# Shaping a minibinder against the ribosomal silencing factor RsfS

Our target is RsfS from Actinomycetota: MSGEEPAVRHSPGRSGEEITREMAETAAGAANAMFGRETTLIDLRGLVSYADYFVVTSAETDRQTRRIAEEVIDRMAEKGYRPRSRRVDGESPWISLDYLDVVVHIFTDEARDYYRLESLWRSAPQERWEG

Our starting design is a 63-residue minibinder: QRPLTKEEFKFLFQSQQALRAIKYKVEDAVEAGGAEAERLLREVERNIAELRELIREFRRSLQ

Let's look at the site. The binder's first helix lays Phe9 and Phe13 on a hydrophobic patch that includes the target's Trp94 and Leu117. It then passes the target's Tyr50 and Leu100 and reaches a charged area, where binder Arg20 pairs with target Asp98 and binder Asp28 with target Arg84. From the second helix, Asn47 and Glu50 hydrogen-bond to Ser49 in a target loop.

Every structure and binding effect here comes from computation, with nothing measured at the bench. Replacements are always in the binder, and each variant is built on the running best and compared with it.

## The face of the first helix

We begin with Phe13 to Tyr, Arg20 to Leu and Asp28 to Arg. Predicted affinity falls sharply, and the binder cannot be placed reliably. A hydroxyl in the hydrophobic patch, a missing partner for target Asp98, or a positive charge facing target Arg84 could each be responsible.

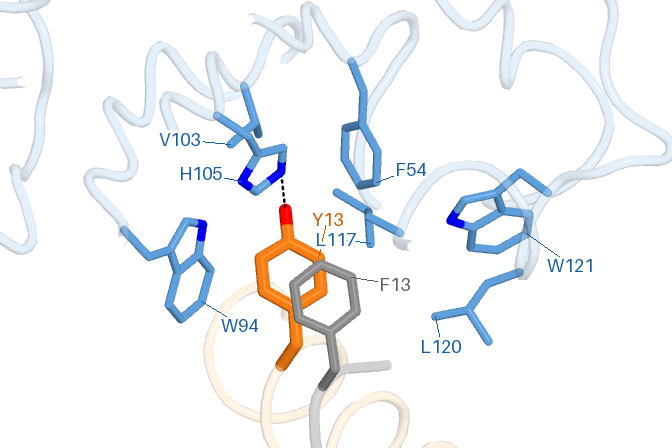
Phe13 to Tyr near target Phe54, Trp94 and Leu117, with the old side chain gray, the new one orange and target residues blue. Here and below, any dashes link polar atoms that lie close in one sampled model; only those that persist from model to model count as bonds in the text.

Next come Ala18 to Gly, Ala21 to Leu and Arg46 to Leu, which together are expected to hurt badly. Leu21 still rests on target Tyr50, but binder Tyr24 and Lys25 lose their hydrogen bonds to the target backbone. Perhaps leucine crowds the interface, or flexible glycine loosens the helix.

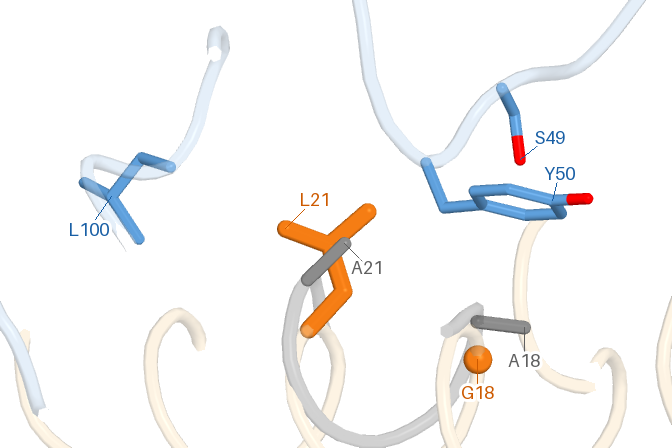
Ala21 to Leu and Ala18 to Gly, with target Ser49, Tyr50 and Leu100.

Combining Gln14 to Ala, Tyr24 to Trp and Glu50 to Arg is predicted to diminish binding greatly. Tyr24 had lain against target Arg84 and Leu100, while Glu50 held target Ser49. No trustworthy complex emerges, so we can only suspect that the larger side chains disrupt those contacts.

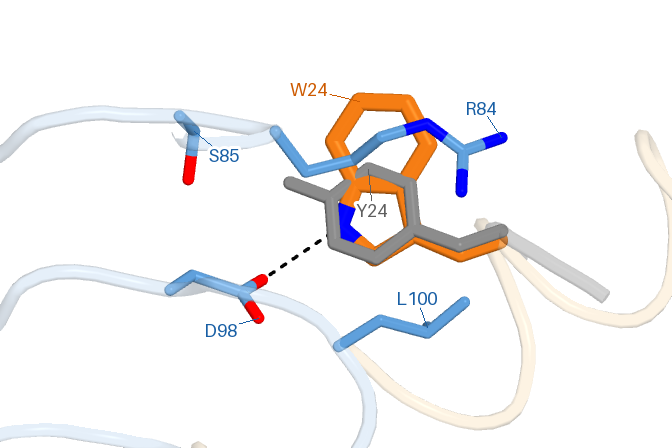
Tyr24 to Trp beside target Arg84 and Leu100.

Now take Gln17 to Met, Ala21 to Val and Lys25 to Arg. Predicted affinity rises, and this becomes the running best. Met17 offers target Tyr50 and Phe54 a less polar neighbour, and Val21 reaches target Leu100. Arg25 keeps the hydrogen bond to the target's Ser49 backbone and adds a salt bridge to its Asp101. Any of these could contribute.

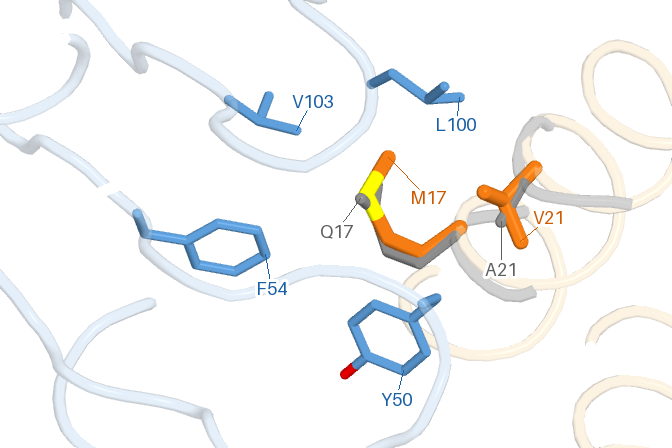
Gln17 to Met and Ala21 to Val among target Tyr50, Phe54 and Leu100.

## The hydrophobic patch and its rim

Phe9 to Gln, Lys10 to Tyr and Ala18 to Asn are together expected to hurt. Phe9 had nestled among the target's Trp94, Tyr115, Leu117 and Leu120, whereas glutamine finds no lasting partner. Tyr10 still meets target Leu120 and Asn18 touches target Tyr50, so the missing ring at position 9 is the likeliest cause.

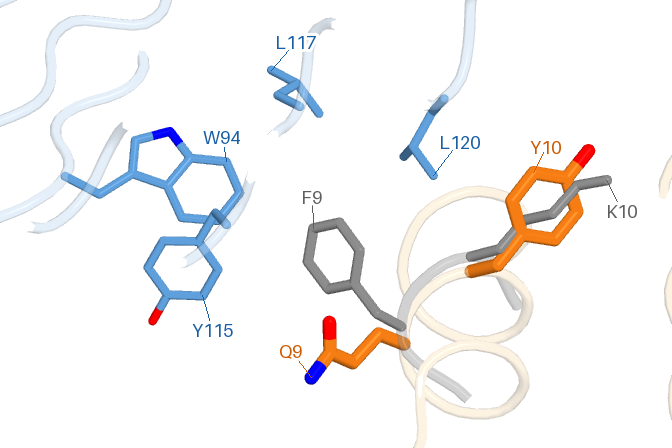
Phe9 to Gln and Lys10 to Tyr against target Trp94, Tyr115, Leu117 and Leu120.

The single replacement Lys6 to Arg is predicted to boost binding, and we carry it forward. Lysine sat near the like charge of target Arg122. Arginine lies along target Arg116 and hydrogen-bonds to the target's Ser119 and its backbone at Tyr115 and Arg116. These bonds apparently outweigh having a positive neighbour here too.

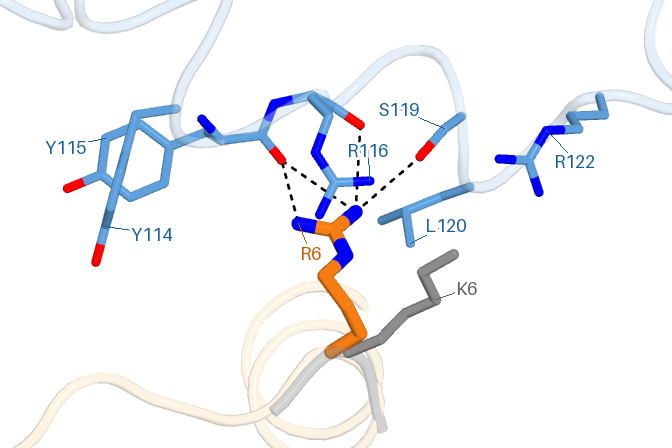
Lys6 to Arg near target Tyr115, Arg116, Ser119 and Arg122.

## Around the target's Leu100 and its charged neighbours

With Arg20 to Leu, Tyr24 to His and Arg25 to His, predicted affinity falls steeply. There is no dependable binding geometry to inspect, but the arginines had paired with target Asp98 and Asp101. Leucine and a mostly neutral histidine are probably poor substitutes.

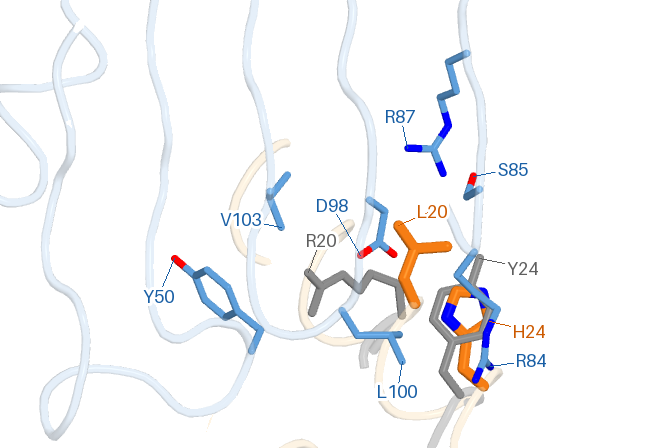
Arg20 to Leu and Tyr24 to His near target Arg84, Asp98 and Leu100.

What about Arg25 to Asn alone? It is predicted to diminish binding. The short, neutral amide loses both the bond to the target's Ser49 backbone and the salt bridge to its Asp101, suggesting that reach and charge matter here.

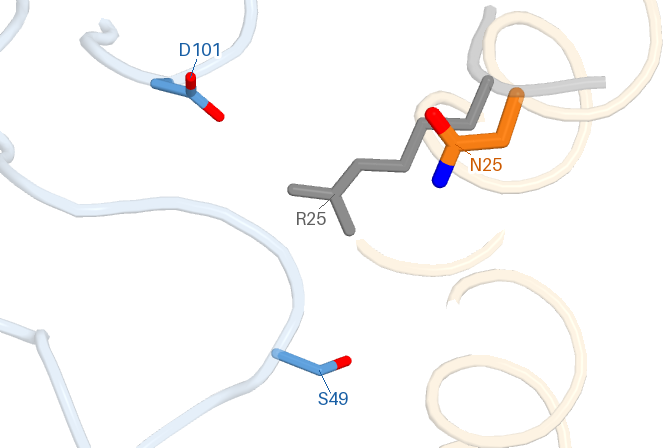
Arg25 to Asn with target Ser49 and Asp101.

Ser15 to Ala, Ala18 to Ile and Val21 to Ala are expected to help as a set, and all three enter the running best. Ile18 leans on target Tyr50, which alanine only grazed. Position 21 gives up target Leu100, but binder Arg25 now touches it. Position 15 stays off the target, though alanine may steady the helix. We cannot divide the credit.

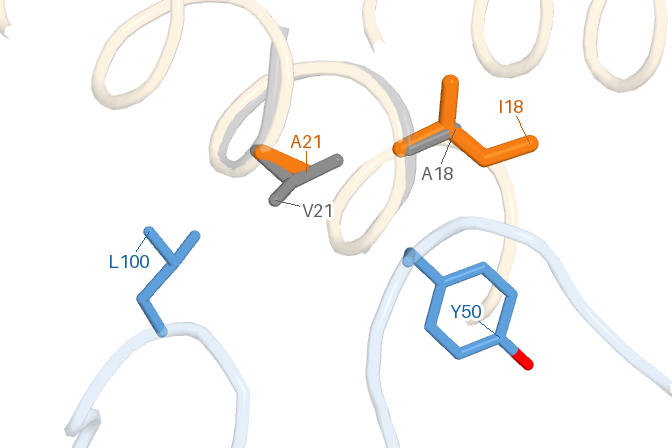
Val21 to Ala and Ala18 to Ile beside target Tyr50 and Leu100.

Glu27 to Phe leaves predicted affinity about level, so glutamate stays. Its salt bridge to target Arg84 disappears, and the ring gains no stable contact. That bridge seems dispensable, perhaps because binder Asp28 pairs with the same arginine.

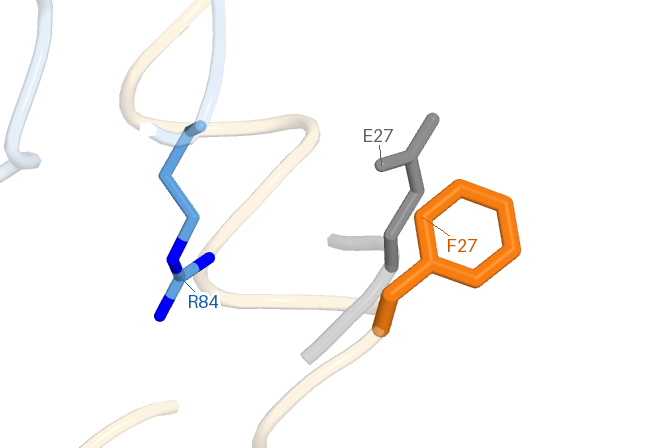
Glu27 to Phe near target Arg84.

A variant carrying Tyr24 to Pro, Arg25 to Ser and Arg46 to Leu is predicted to diminish binding severely. Pro24 touches target Arg84 but loses the target's Leu100 and Ser85, and Ser25 lets go altogether. The binder shifts, and even its distant Arg6 loses hydrogen bonds. Proline may well distort the helix.

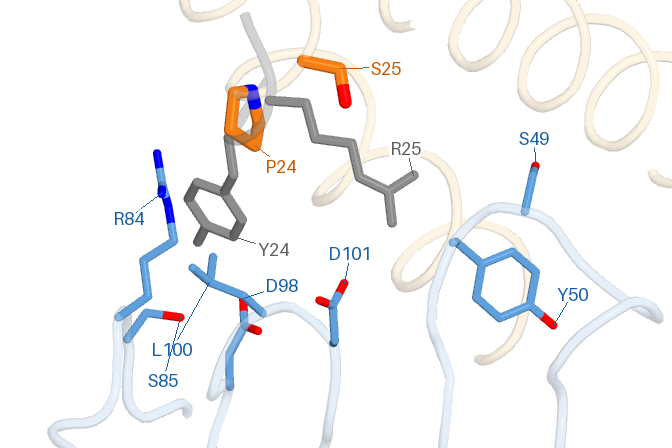
Tyr24 to Pro and Arg25 to Ser among target Ser49, Arg84, Leu100 and Asp101.

Consider Arg20 to Val, Arg46 to Phe and Glu50 to Gln. Predicted affinity falls a long way, and the binder's placement becomes uncertain. Valine cannot reproduce Arg20's salt bridge to target Asp98, although the second-helix changes near target Ser49 may also count.

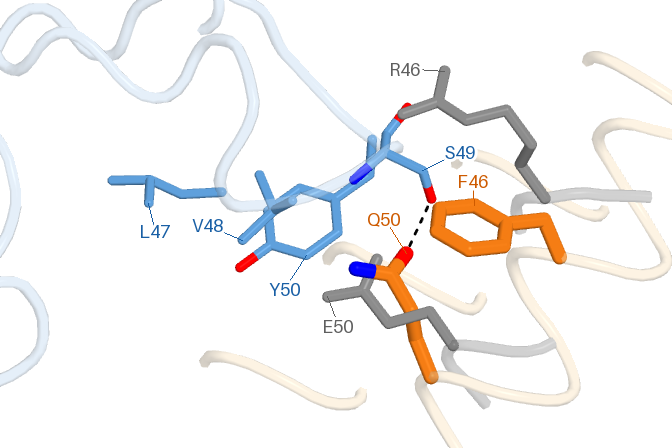
Glu50 to Gln and Arg46 to Phe by target Val48, Ser49 and Tyr50.

On its own, Tyr24 to Arg is expected to hurt a great deal. Arginine still lies against target Arg84 and Leu100, and even gains a salt bridge to target Asp98. However, it loses the hydrogen bond to target Ser85 and brings positive charge close to that Arg84. A new ion pair apparently cannot compensate.

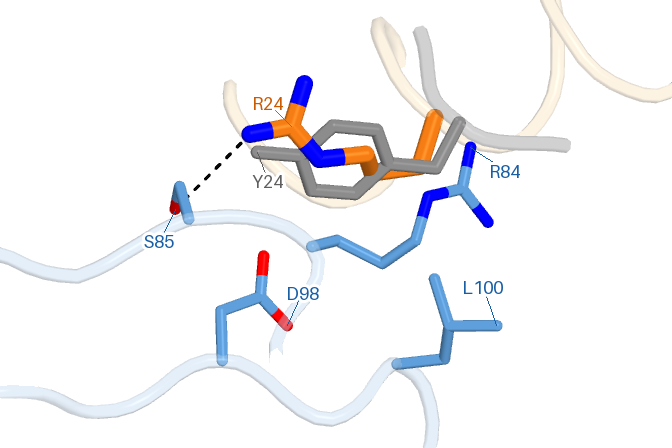
Tyr24 to Arg among target Arg84, Ser85, Asp98 and Leu100.

## Along the target's Ser49 and Tyr50 loop

Arg6 to Lys, Arg20 to Phe and Asn47 to Tyr are predicted to diminish binding drastically. No convincing bound arrangement remains. Each original side chain hydrogen-bonded to the target, Asn47 at Ser49, so the binder plausibly loses its hold in several places at once.

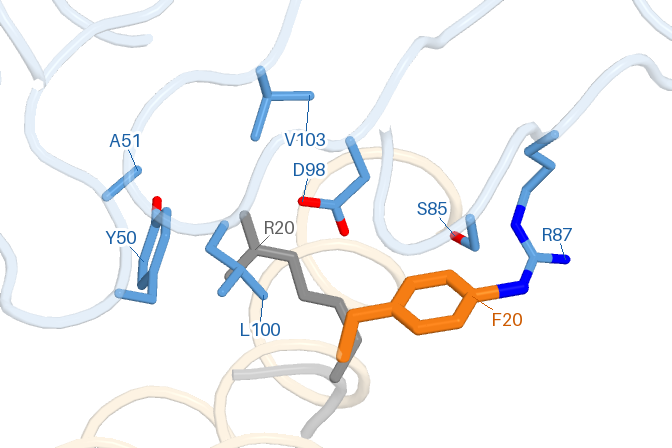
Arg20 to Phe near target Tyr50, Asp98 and Leu100.

With Ile18 to Val, predicted binding is essentially unchanged, and we keep isoleucine. Both branched side chains rest on target Tyr50, so the extra carbon seems to matter little.

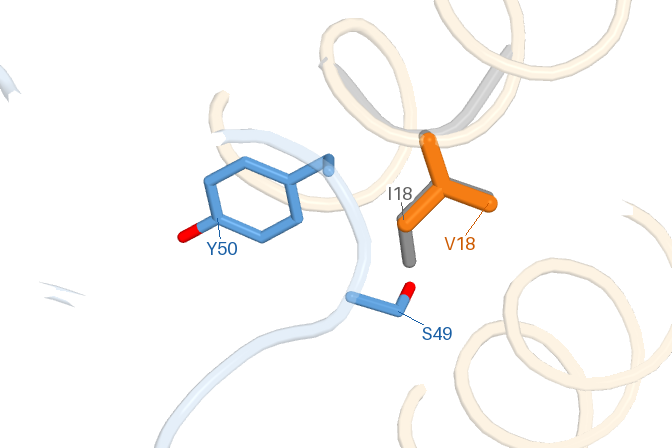
Ile18 to Val beside target Ser49 and Tyr50.

Then we have Met17 to Phe, Arg20 to Lys and Asn47 to Ser, and predicted affinity falls heavily. Phe17 adds contact with target His105, and Lys20 keeps the bridge to target Asp98. Yet position 20 no longer bonds to the target backbone at Tyr50 and Leu100, nor position 47 at Ser49. Charge alone may be insufficient, or the rigid ring may fit poorly.

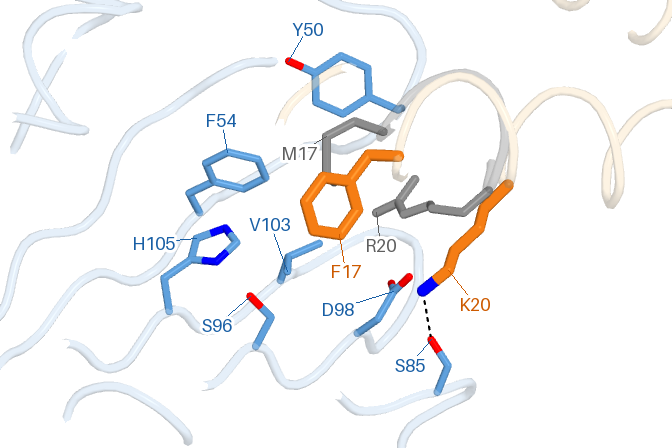
Met17 to Phe and Arg20 to Lys among target Tyr50, Phe54, Asp98 and His105.

Together, Arg6 to Pro, Met17 to Gln and Arg25 to Lys are expected to hurt severely. Pro6 trades the hydrogen bonds at the rim for contact with target Tyr114, and Gln17 loses target Val103. Lys25, though still positive, no longer pairs with target Asp101. Each loss could play a part.

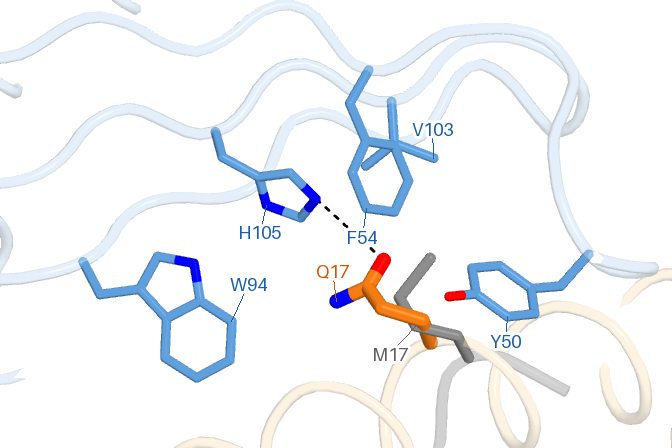
Met17 to Gln near target Tyr50, Phe54 and Val103.

For Arg25 to Tyr, predicted affinity falls. The ring preserves contact with target Leu100 but loses the target's Ser49 backbone and Asp101. As with asparagine, the missing polar interactions are the probable cost.

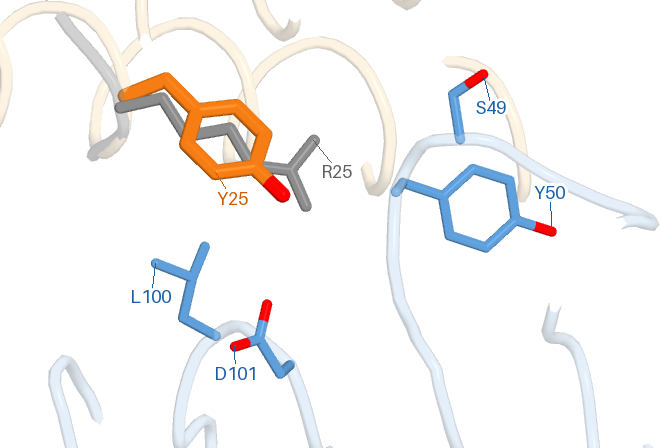
Arg25 to Tyr with target Ser49, Leu100 and Asp101.

Arg46 to Gln is expected to make no real difference, and is not adopted. Either side chain merely brushes the loop at target Ser49, which fits a peripheral role on the second helix.

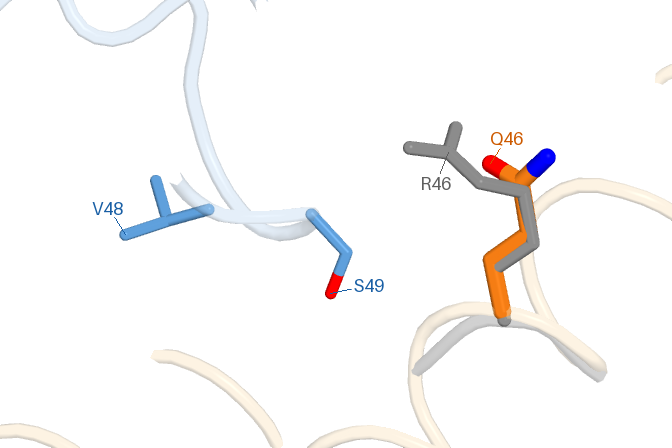
Arg46 to Gln beside target Val48 and Ser49.

## The whole interface

The best design overall is: QRPLTREEFKFLFQAQMILRAIKYRVEDAVEAGGAEAERLLREVERNIAELRELIREFRRSLQ

It carries Lys6 to Arg, Ser15 to Ala, Gln17 to Met, Ala18 to Ile and Lys25 to Arg, with position 21 back at alanine. Its predicted binding is far better than the starting design's, and its interface is modelled with confidence.

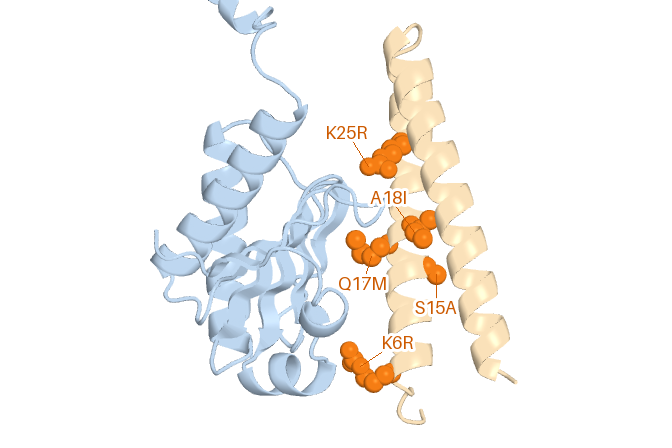
The final complex, with the target pale blue, the binder pale orange and side chains that differ from the start as orange spheres.

So what does RsfS want? The predictions favor a helix with a hydrophobic face: Phe9 and Phe13 on the patch around target Trp94, Met17 against target Phe54, and isoleucine or valine at position 18 on target Tyr50, with a small residue at 21.

Around that face, they favor arginines that hydrogen-bond to the target backbone, at binder positions 6, 20 and 25, the latter two also pairing with target Asp98 and Asp101. Single replacements support Arg6 and Arg25, while the case for Arg20, like that for the phenylalanines and Met17, rests on combined changes. The favored design also keeps Tyr24 against target Arg84, with an acidic side chain nearby, and polar Asn47 and Glu50 on target Ser49.

The predictions argue against arginine at binder position 24 and against giving up Arg25. Less directly, they discourage replacing Arg20, putting polar groups on the hydrophobic patch, and placing proline or glycine within the first helix.